Biochemist: How does a binder cover exposed hydrophobic side chains while satisfying the charges around them? That is the problem at this largely helical site on an acyl carrier protein from Actinomycetes.

The target: MWDDRFEEVLRRFLPYLAESQEVRGSIRLRDVGLDSIAMVELLSVLEKEYDVRLDDEALRPETFETPATLWSALAAARA

The starting nanobody, numbered sequentially rather than by an antibody scheme: EVQLVESGGRLVRTGGSLRLSCAASGFTSPIYAMGWFRQAPGKEREVVAAISSERDRTWHADFVKGRFTISRDNAKNTVYLQMNSLKPEDTAVYYCAASVRPWYNNQLRYWGQGTQVTVSS

This is the structural model for those sequences.
């Protein structure tokens, strides 16, 4: 679904996700430690890494609910 | 000797305005994001607003949208919270927080001592 780079960046922002634990598309990012400050920085890093700028509507809490929803928003901005 | 120093908290009337400042000093690692939290007596600490260090990305909690604005000094390491249309329910101790590299380690988040904001009826 997503490439290895997305997962590598994402793990940096999930302090409660164990290194051996799989990043499933349905895991709730808040439950593994993504808070509002980290969310702002995660967006900035992903936008730089993929050379995109997401619309303000994409900055909704629903976008950051799971890895799958976040990747979908990022992938849509790349297209 | 990492320090986050909040200032500007005081007593104001309902409908009033107030500007909080947070000056960061002593950091040897880059600050990746800064934000404002608040805690009212008997309640859990809650995030109010956040700003990224490298971009103009800001976030505000729904309960303060249109009333509070986070901003930062162009010289960096100082953030502000402009608080307008204050309500009694905004009464709380306001805390500044900063996250430093690496992002995956919550032990690298620093907190200020807090500044009291009291909004009277």
């Amino acid at each position: 679904m997503w490439d290895d780079r997305f997962e590598e960046v994402l793990r940096r922002f999930l302090p409660y996700l164990a290194e051996s634990q799989e990043v499933r598309g349905s895991i709730r990012l808040r439950d593994v430690g993504l808070d509002s400050i980290a969310m702002v920085e995660l967006l900035s890093v992903l936008e730089k890494e993929y050379d995109v700028r997401l619309d303000d509507e994409a900055l909704r809490p629903e976008t950051f609910e799971t890895p799958a929803t976040l990747w979908s928003a990022l992938a849509a901005a790349r297209a | 000797e990492v320090q986050l120093v909040e200032s500007g908290g005081r007593l104001v009337r309902t409908g009033g305005s107030l500007r909080l400042s947070c000056a960061a000093s002593g950091f040897t690692s880059p600050i990746y994001a800064m934000g404002w939290f608040r805690q009212a007596p008997g309640k859990e600490r809650e995030v109010v607003a956040a700003i990224s260090s490298e971009r103009d990305r800001t976030w505000h909690a729904d309960f303060v949208k249109g009333r509070f604005t986070i901003s930062r000094d162009n010289a960096k390491n100082t953030v502000y919270l402009q608080m307008n249309s204050l309500k009694p329910e905004d009464t709380a101790v306001y805390y500044c927080a900063a996250s430093v590299r690496p992002w995956y380690n919550n032990q690298l988040r620093y907190w200020g001592q807090g500044t009291q904001v009291t909004v009277s009826s």

Structural biologist: The structures and binding changes here are computed predictions, not observations. At the start, the binder's Ala33, Phe37 and Ala50 surround target Ile37. Its Arg57 forms salt bridges with target Glu47 and Asp56, while CDR3 reaches target Arg12 and Asp35.

Biochemist: What happens with p.Gly35Val in the binder's CDR1 and p.Arg55Leu in CDR2?

Structural biologist: The pair is predicted to weaken binding. Gly35 grazes target Ile37 and Arg55 rests against target Lys48, but the variant has no reliable placement, so neither swap can be singled out. The start remains the working design.

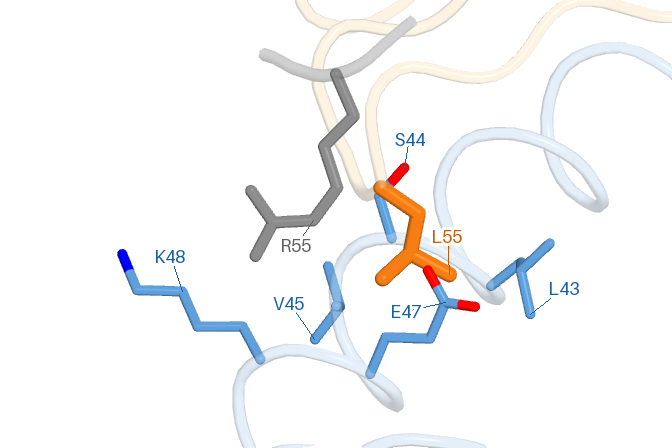
The p.Arg55Leu swap is overlaid on the earlier pose, old side chain gray and new orange, with target Ser44, Glu47 and Lys48 in blue. Each close-up shows one of several predicted models, with close polar atoms joined by dashes; some don't hold up in repeat predictions, and the text doesn't count them.

Biochemist: And p.Tyr32Asp in CDR1, with p.Ala97Asp and p.Asn106Leu in CDR3?

Structural biologist: Predicted binding is about level, so they are not kept. Asp32 still touches target Glu41, but now puts like charges together. The binder shifts, its Ser99 gaining a hydrogen bond to that glutamate as its Phe37 leaves target Ile37. Gains and losses may cancel.

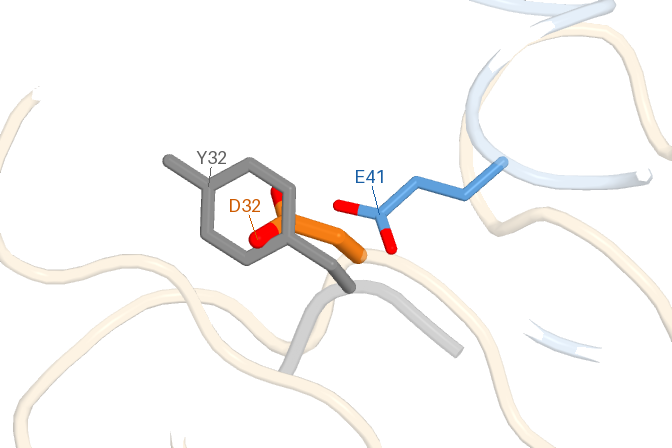
The p.Tyr32Asp swap is shown with target Glu41.

Biochemist: What about p.Ala50Val, p.Arg55Lys and p.Arg57Asn, all in CDR2?

Structural biologist: That is a predicted loss, with no dependable pose. Short, neutral asparagine cannot reproduce Arg57's salt bridges, and valine may crowd target Ile37 and Val40 where alanine fits. Both explanations are inferences.

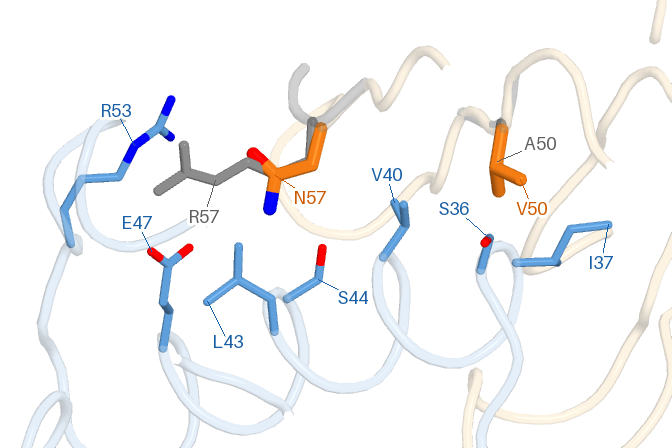
Swaps p.Arg57Asn and p.Ala50Val are overlaid on the earlier pose near target Ile37, Val40 and Glu47.

Biochemist: How do p.Ser52Val and p.Asn106Ile fare?

Structural biologist: They come out behind in the prediction. Binder Ser52 lies against target Val40, while Asn106 only skims target Pro15 and Tyr16. A branched side chain may be too bulky at 52, though the new arrangement is uncertain.

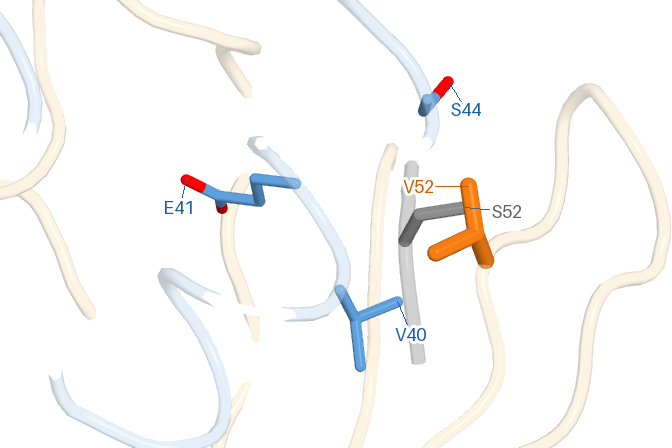
The p.Ser52Val swap appears with target Val40, Glu41 and Ser44.

Biochemist: Suppose CDR3 takes p.Tyr104Glu, p.Asn106Thr and p.Arg109Lys?

Structural biologist: Computed binding is essentially unchanged, and we stay with the start. Lys109 preserves the salt bridge to target Asp35. Glu104 gives up tyrosine's packing and backbone hydrogen bond with target Arg12, perhaps offset by new bridges from binder Arg55 and Arg101 to target Glu47 and Glu41, respectively.

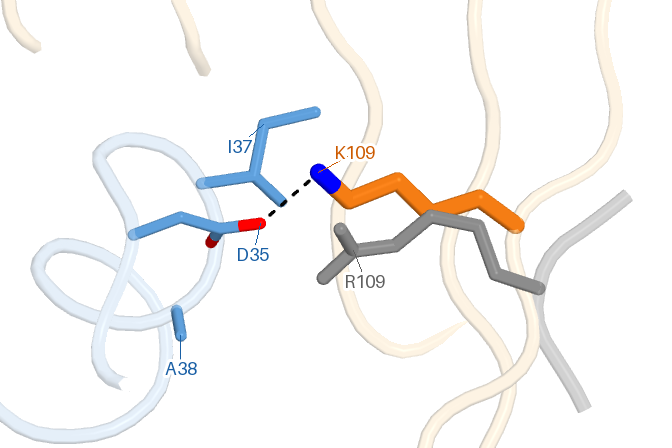
The p.Arg109Lys swap appears with target Asp35, Ile37 and Ala38.

Biochemist: And p.Arg109Lys combined with p.Tyr32Lys and p.Ser99Arg?

Structural biologist: This is predicted to strengthen binding and becomes the working design. Where serine hardly reaches target Ile37, Arg99 in CDR3 lies along target Ile37 and Ala38 and pairs with Glu41. Arginine's long stem and charged tip suit such a mixed patch. Both lysines retain their predecessors' contacts, making Arg99 the plausible contributor, but it is not isolated, and binder Arg55 also gains a bridge to target Glu47.

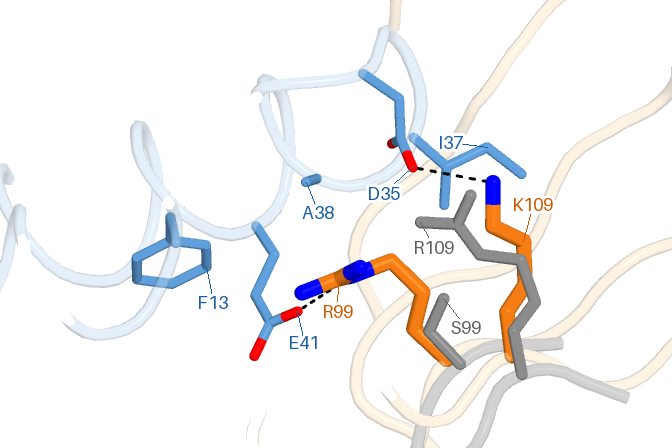
Swaps p.Ser99Arg and p.Arg109Lys are shown with target Asp35, Ile37, Ala38 and Glu41.

Biochemist: From there, what do p.Arg57Gly and p.Arg99Lys do?

Structural biologist: They bring a large predicted loss, and the binder cannot be placed with confidence. Glycine removes the side chain that bridges to target Glu47 and contacts Leu43. Lysine keeps the charge at 99 but lacks arginine's broad hydrogen-bonding tip. Either could matter.

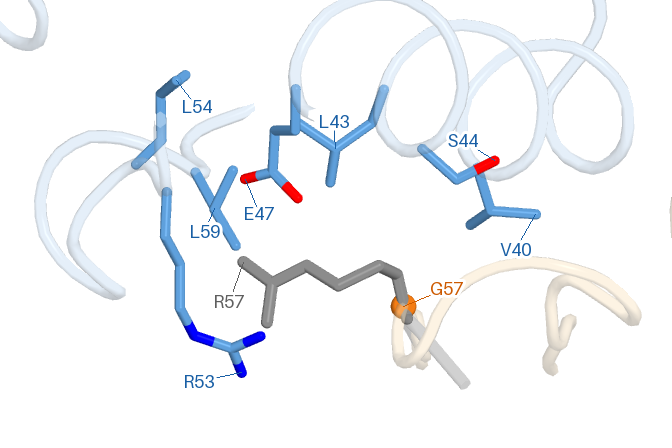
The p.Arg57Gly swap is overlaid on the earlier pose near target Leu43, Glu47 and Leu54.

Biochemist: What of p.Met34Asn in CDR1 and p.Thr58Ala in CDR2?

Structural biologist: The design comes out ahead in the prediction, and both carry forward. Position 34 still just brushes target Ile37, while 58 trades a glancing contact with target Val40 for one with Leu59. Binder Arg57 now also leans on that leucine, but the contacts explain little of the gain.

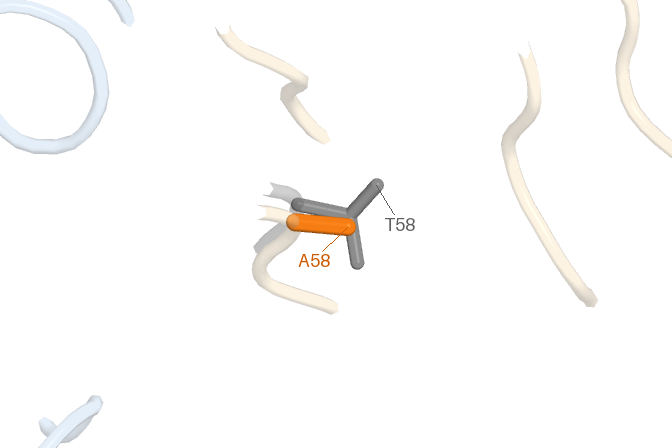
The p.Thr58Ala swap has no target residue close enough to draw.

Biochemist: How about p.Ser52Arg with p.Arg55Ser?

Structural biologist: That design is far less likely to bind, by the model, and its pose is unresolved. Arginine may not fit serine's space beside target Val40, and Ser55 cannot maintain the salt bridge to target Glu47.

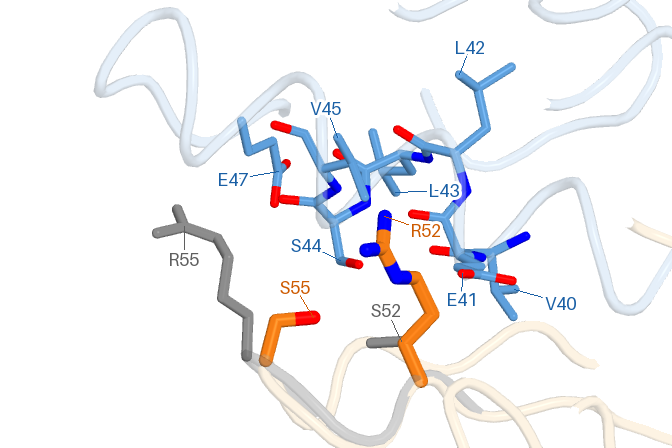
Swaps p.Ser52Arg and p.Arg55Ser are overlaid on the earlier pose near target Val40, Ser44 and Glu47.

Biochemist: And p.Asp56Gly in CDR2 with p.Trp103Ser in CDR3?

Structural biologist: A predicted gain, so both join the working design. By this stage neither position holds a consistent target contact, with either side chain. Neighboring Tyr104 gains packing against target Arg12, which suggests an indirect effect on loop shape.

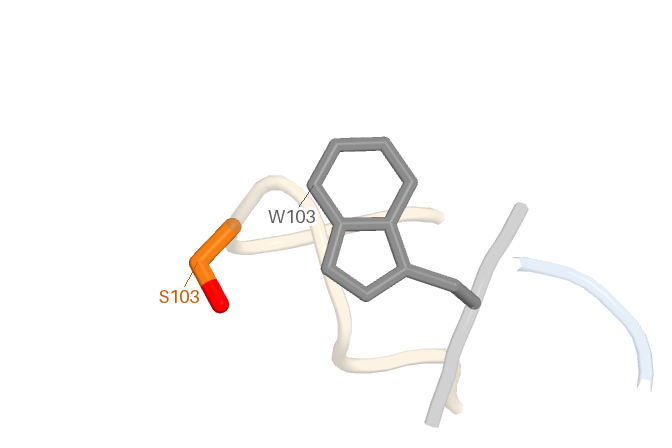
The p.Trp103Ser swap is shown with the old binder overlaid on the new pose and no target residue nearby.

Biochemist: What follows from p.Asn34Leu and p.Tyr104Asn?

Structural biologist: They are computed to be strongly unfavorable. Position 34 stays marginal, but Asn104 loses tyrosine's hydrogen bond to target Glu8 and its packing against Arg12. Binder Arg101 also lets go of target Phe13 and the Arg12 backbone, so this edge of the interface appears to loosen.

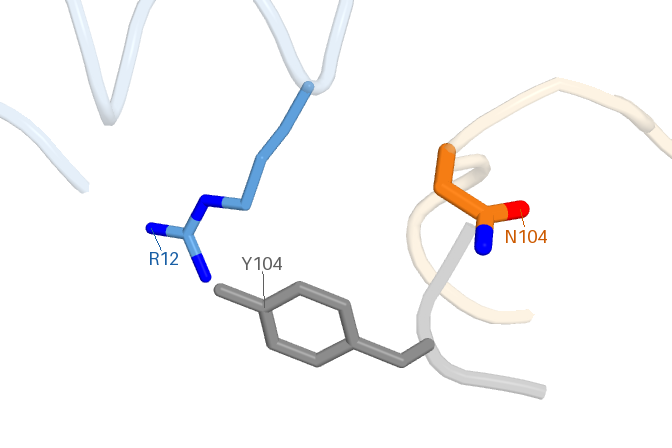
The p.Tyr104Asn swap appears with target Arg12, the old binder overlaid on the new pose.

Biochemist: What about p.Ser53Val and p.Arg55Leu in CDR2, plus p.Gln107Tyr in CDR3?

Structural biologist: Together they are predicted to strengthen binding, and all are kept. Tyr107 settles against target Pro15, which glutamine only skims; aromatic rings often pair well with proline. Leu55 stays against target Ser44, surrendering the Glu47 bridge but removing a positive charge near target Arg53. Binder Ser52 gains a hydrogen bond to target Ser44, while Val53 makes no lasting contact. Leu55 also appears in an earlier losing design, so its companions seem to matter.

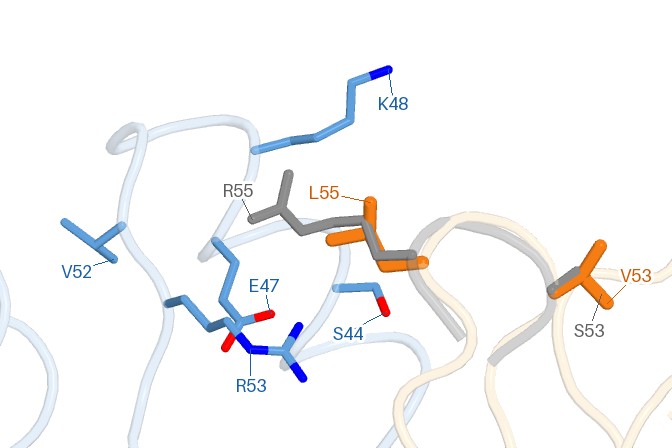
Swaps p.Arg55Leu and p.Ser53Val are shown with target Ser44, Glu47 and Arg53.

Biochemist: And p.Glu54Pro, p.Leu55Gly and p.Tyr104Asp?

Structural biologist: They fall behind in the prediction. Pro54 makes a backbone hydrogen bond to target Ser44 but forfeits glutamate's salt bridge to target Lys48. That serine loses both the packing from binder Leu55 and the bond from binder Ser52. Asp104 still touches target Arg12, without the backbone hydrogen bond.

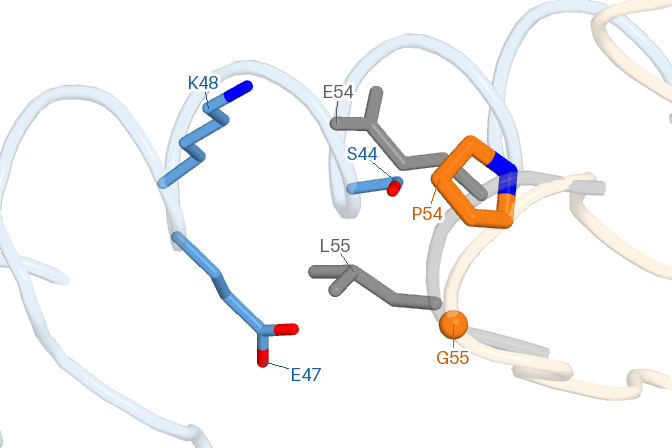
Swaps p.Leu55Gly and p.Glu54Pro appear with target Ser44, Glu47 and Lys48.

Biochemist: How do p.Glu54Ile, p.Pro102Leu and p.Tyr104Glu compare with the working design?

Structural biologist: They are computed to be unfavorable. Again the bridge to target Lys48 and position 104's bond to target Arg12 disappear. Position 102 has no stable contact either way, but binder Arg101 leaves target Phe13, and Tyr107 moves from target Pro15 to Glu41, suggesting that CDR3 rearranges.

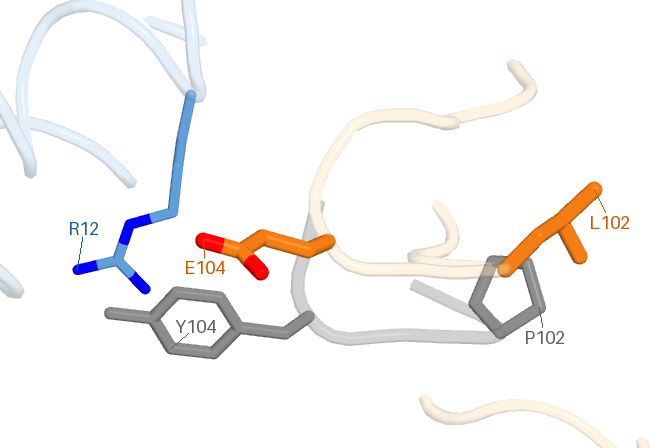
Swaps p.Tyr104Glu and p.Pro102Leu are shown with target Arg12.

Biochemist: Suppose CDR2 takes p.Ser52Phe, p.Leu55His and p.Trp59Ile?

Structural biologist: The predicted loss is large, and no trustworthy pose emerges. Phenylalanine adds bulk and lacks serine's hydroxyl for bonding to target Ser44. Isoleucine probably cannot span target Met39 and Pro61 as tryptophan does.

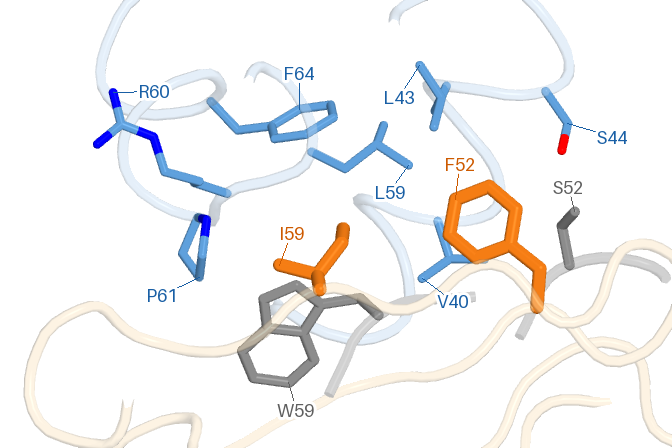
Swaps p.Trp59Ile and p.Ser52Phe appear with target Val40, Ser44 and Pro61.

Biochemist: What happens with p.Arg57Lys, p.Arg99Gly and p.Lys109Thr?

Structural biologist: Binding is predicted to weaken sharply. Lys57 keeps its links to target Glu47 and the Leu54 backbone but misses Asp56. Gly99 loses the bridge to target Glu41, and Thr109 offers target Asp35 a hydrogen bond in place of a salt bridge. New packing around target Ile37 apparently cannot compensate.

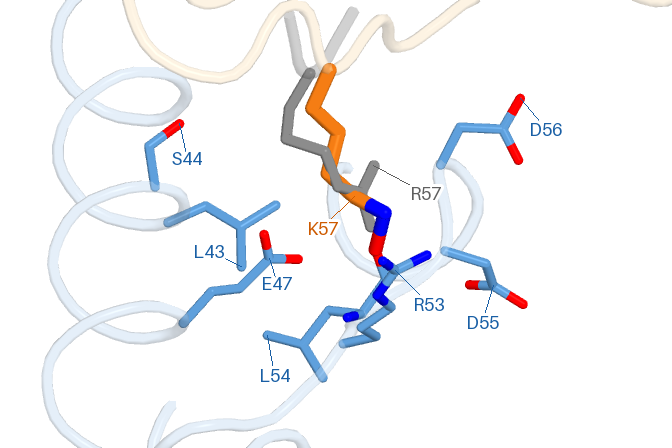
The p.Arg57Lys swap is shown with target Glu47, Leu54 and Asp56.

Biochemist: And p.Ile51Trp in CDR2 with p.Arg101His in CDR3?

Structural biologist: That design comes out far behind in the prediction, with no settled placement. Shorter, mostly neutral histidine is unlikely to replace Arg101's salt bridge to target Glu41 and bond to the Arg12 backbone. Ile51 scarcely meets target Val40, but tryptophan there might disturb the binder's own packing.

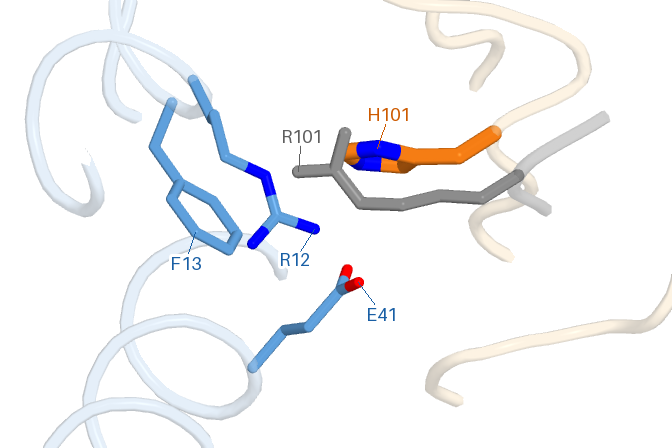
The p.Arg101His swap appears with target Arg12, Phe13 and Glu41.

Biochemist: Which design is best overall?

Structural biologist: The one carrying p.Tyr32Lys, p.Met34Asn, p.Ser53Val, p.Arg55Leu, p.Asp56Gly, p.Thr58Ala, p.Ser99Arg, p.Trp103Ser, p.Gln107Tyr and p.Arg109Lys. By the model, it is far more likely to bind than the start, and its interface is confidently placed.

Its sequence: EVQLVESGGRLVRTGGSLRLSCAASGFTSPIKANGWFRQAPGKEREVVAAISVELGRAWHADFVKGRFTISRDNAKNTVYLQMNSLKPEDTAVYYCAARVRPSYNNYLKYWGQGTQVTVSS

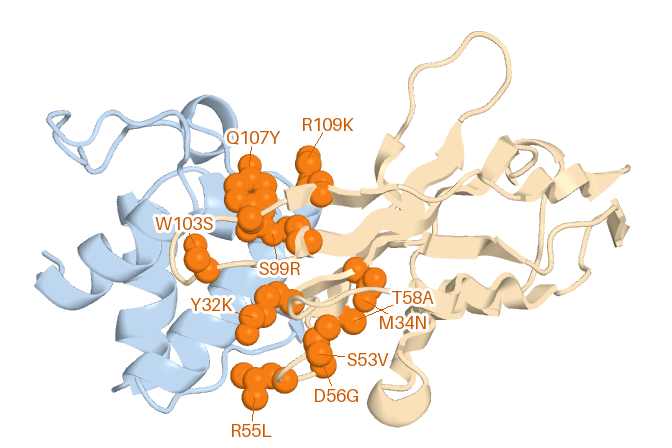
The whole final complex shows the target in pale blue and the binder in pale orange, with side chains changed from the start as orange spheres.

Biochemist: So what does this target want from a binder?

Structural biologist: The predictions favor long, positive side chains facing the target's acids: binder Arg57 for Glu47 and Asp56, Arg99 and Arg101 for Glu41, and lysine or arginine at 109 for Asp35. Binder Glu54 supplies the opposite charge for target Lys48.

They also favor nonpolar cover, with binder Phe37 on target Ile37, Trp59 across Met39 and Pro61, and tyrosines 104 and 107 against Arg12 and Pro15. Beside target Val40, small binder residues such as Ala50 and Ser52 seem to fit best.

They argue against bulk at 50 or 52, shortening the arginines at 57, 99 and 101, or removing the acid at 54. Replacing Tyr104 looks risky, though one early design tolerates it. Since every swap comes with others, these preferences are inferred from combinations.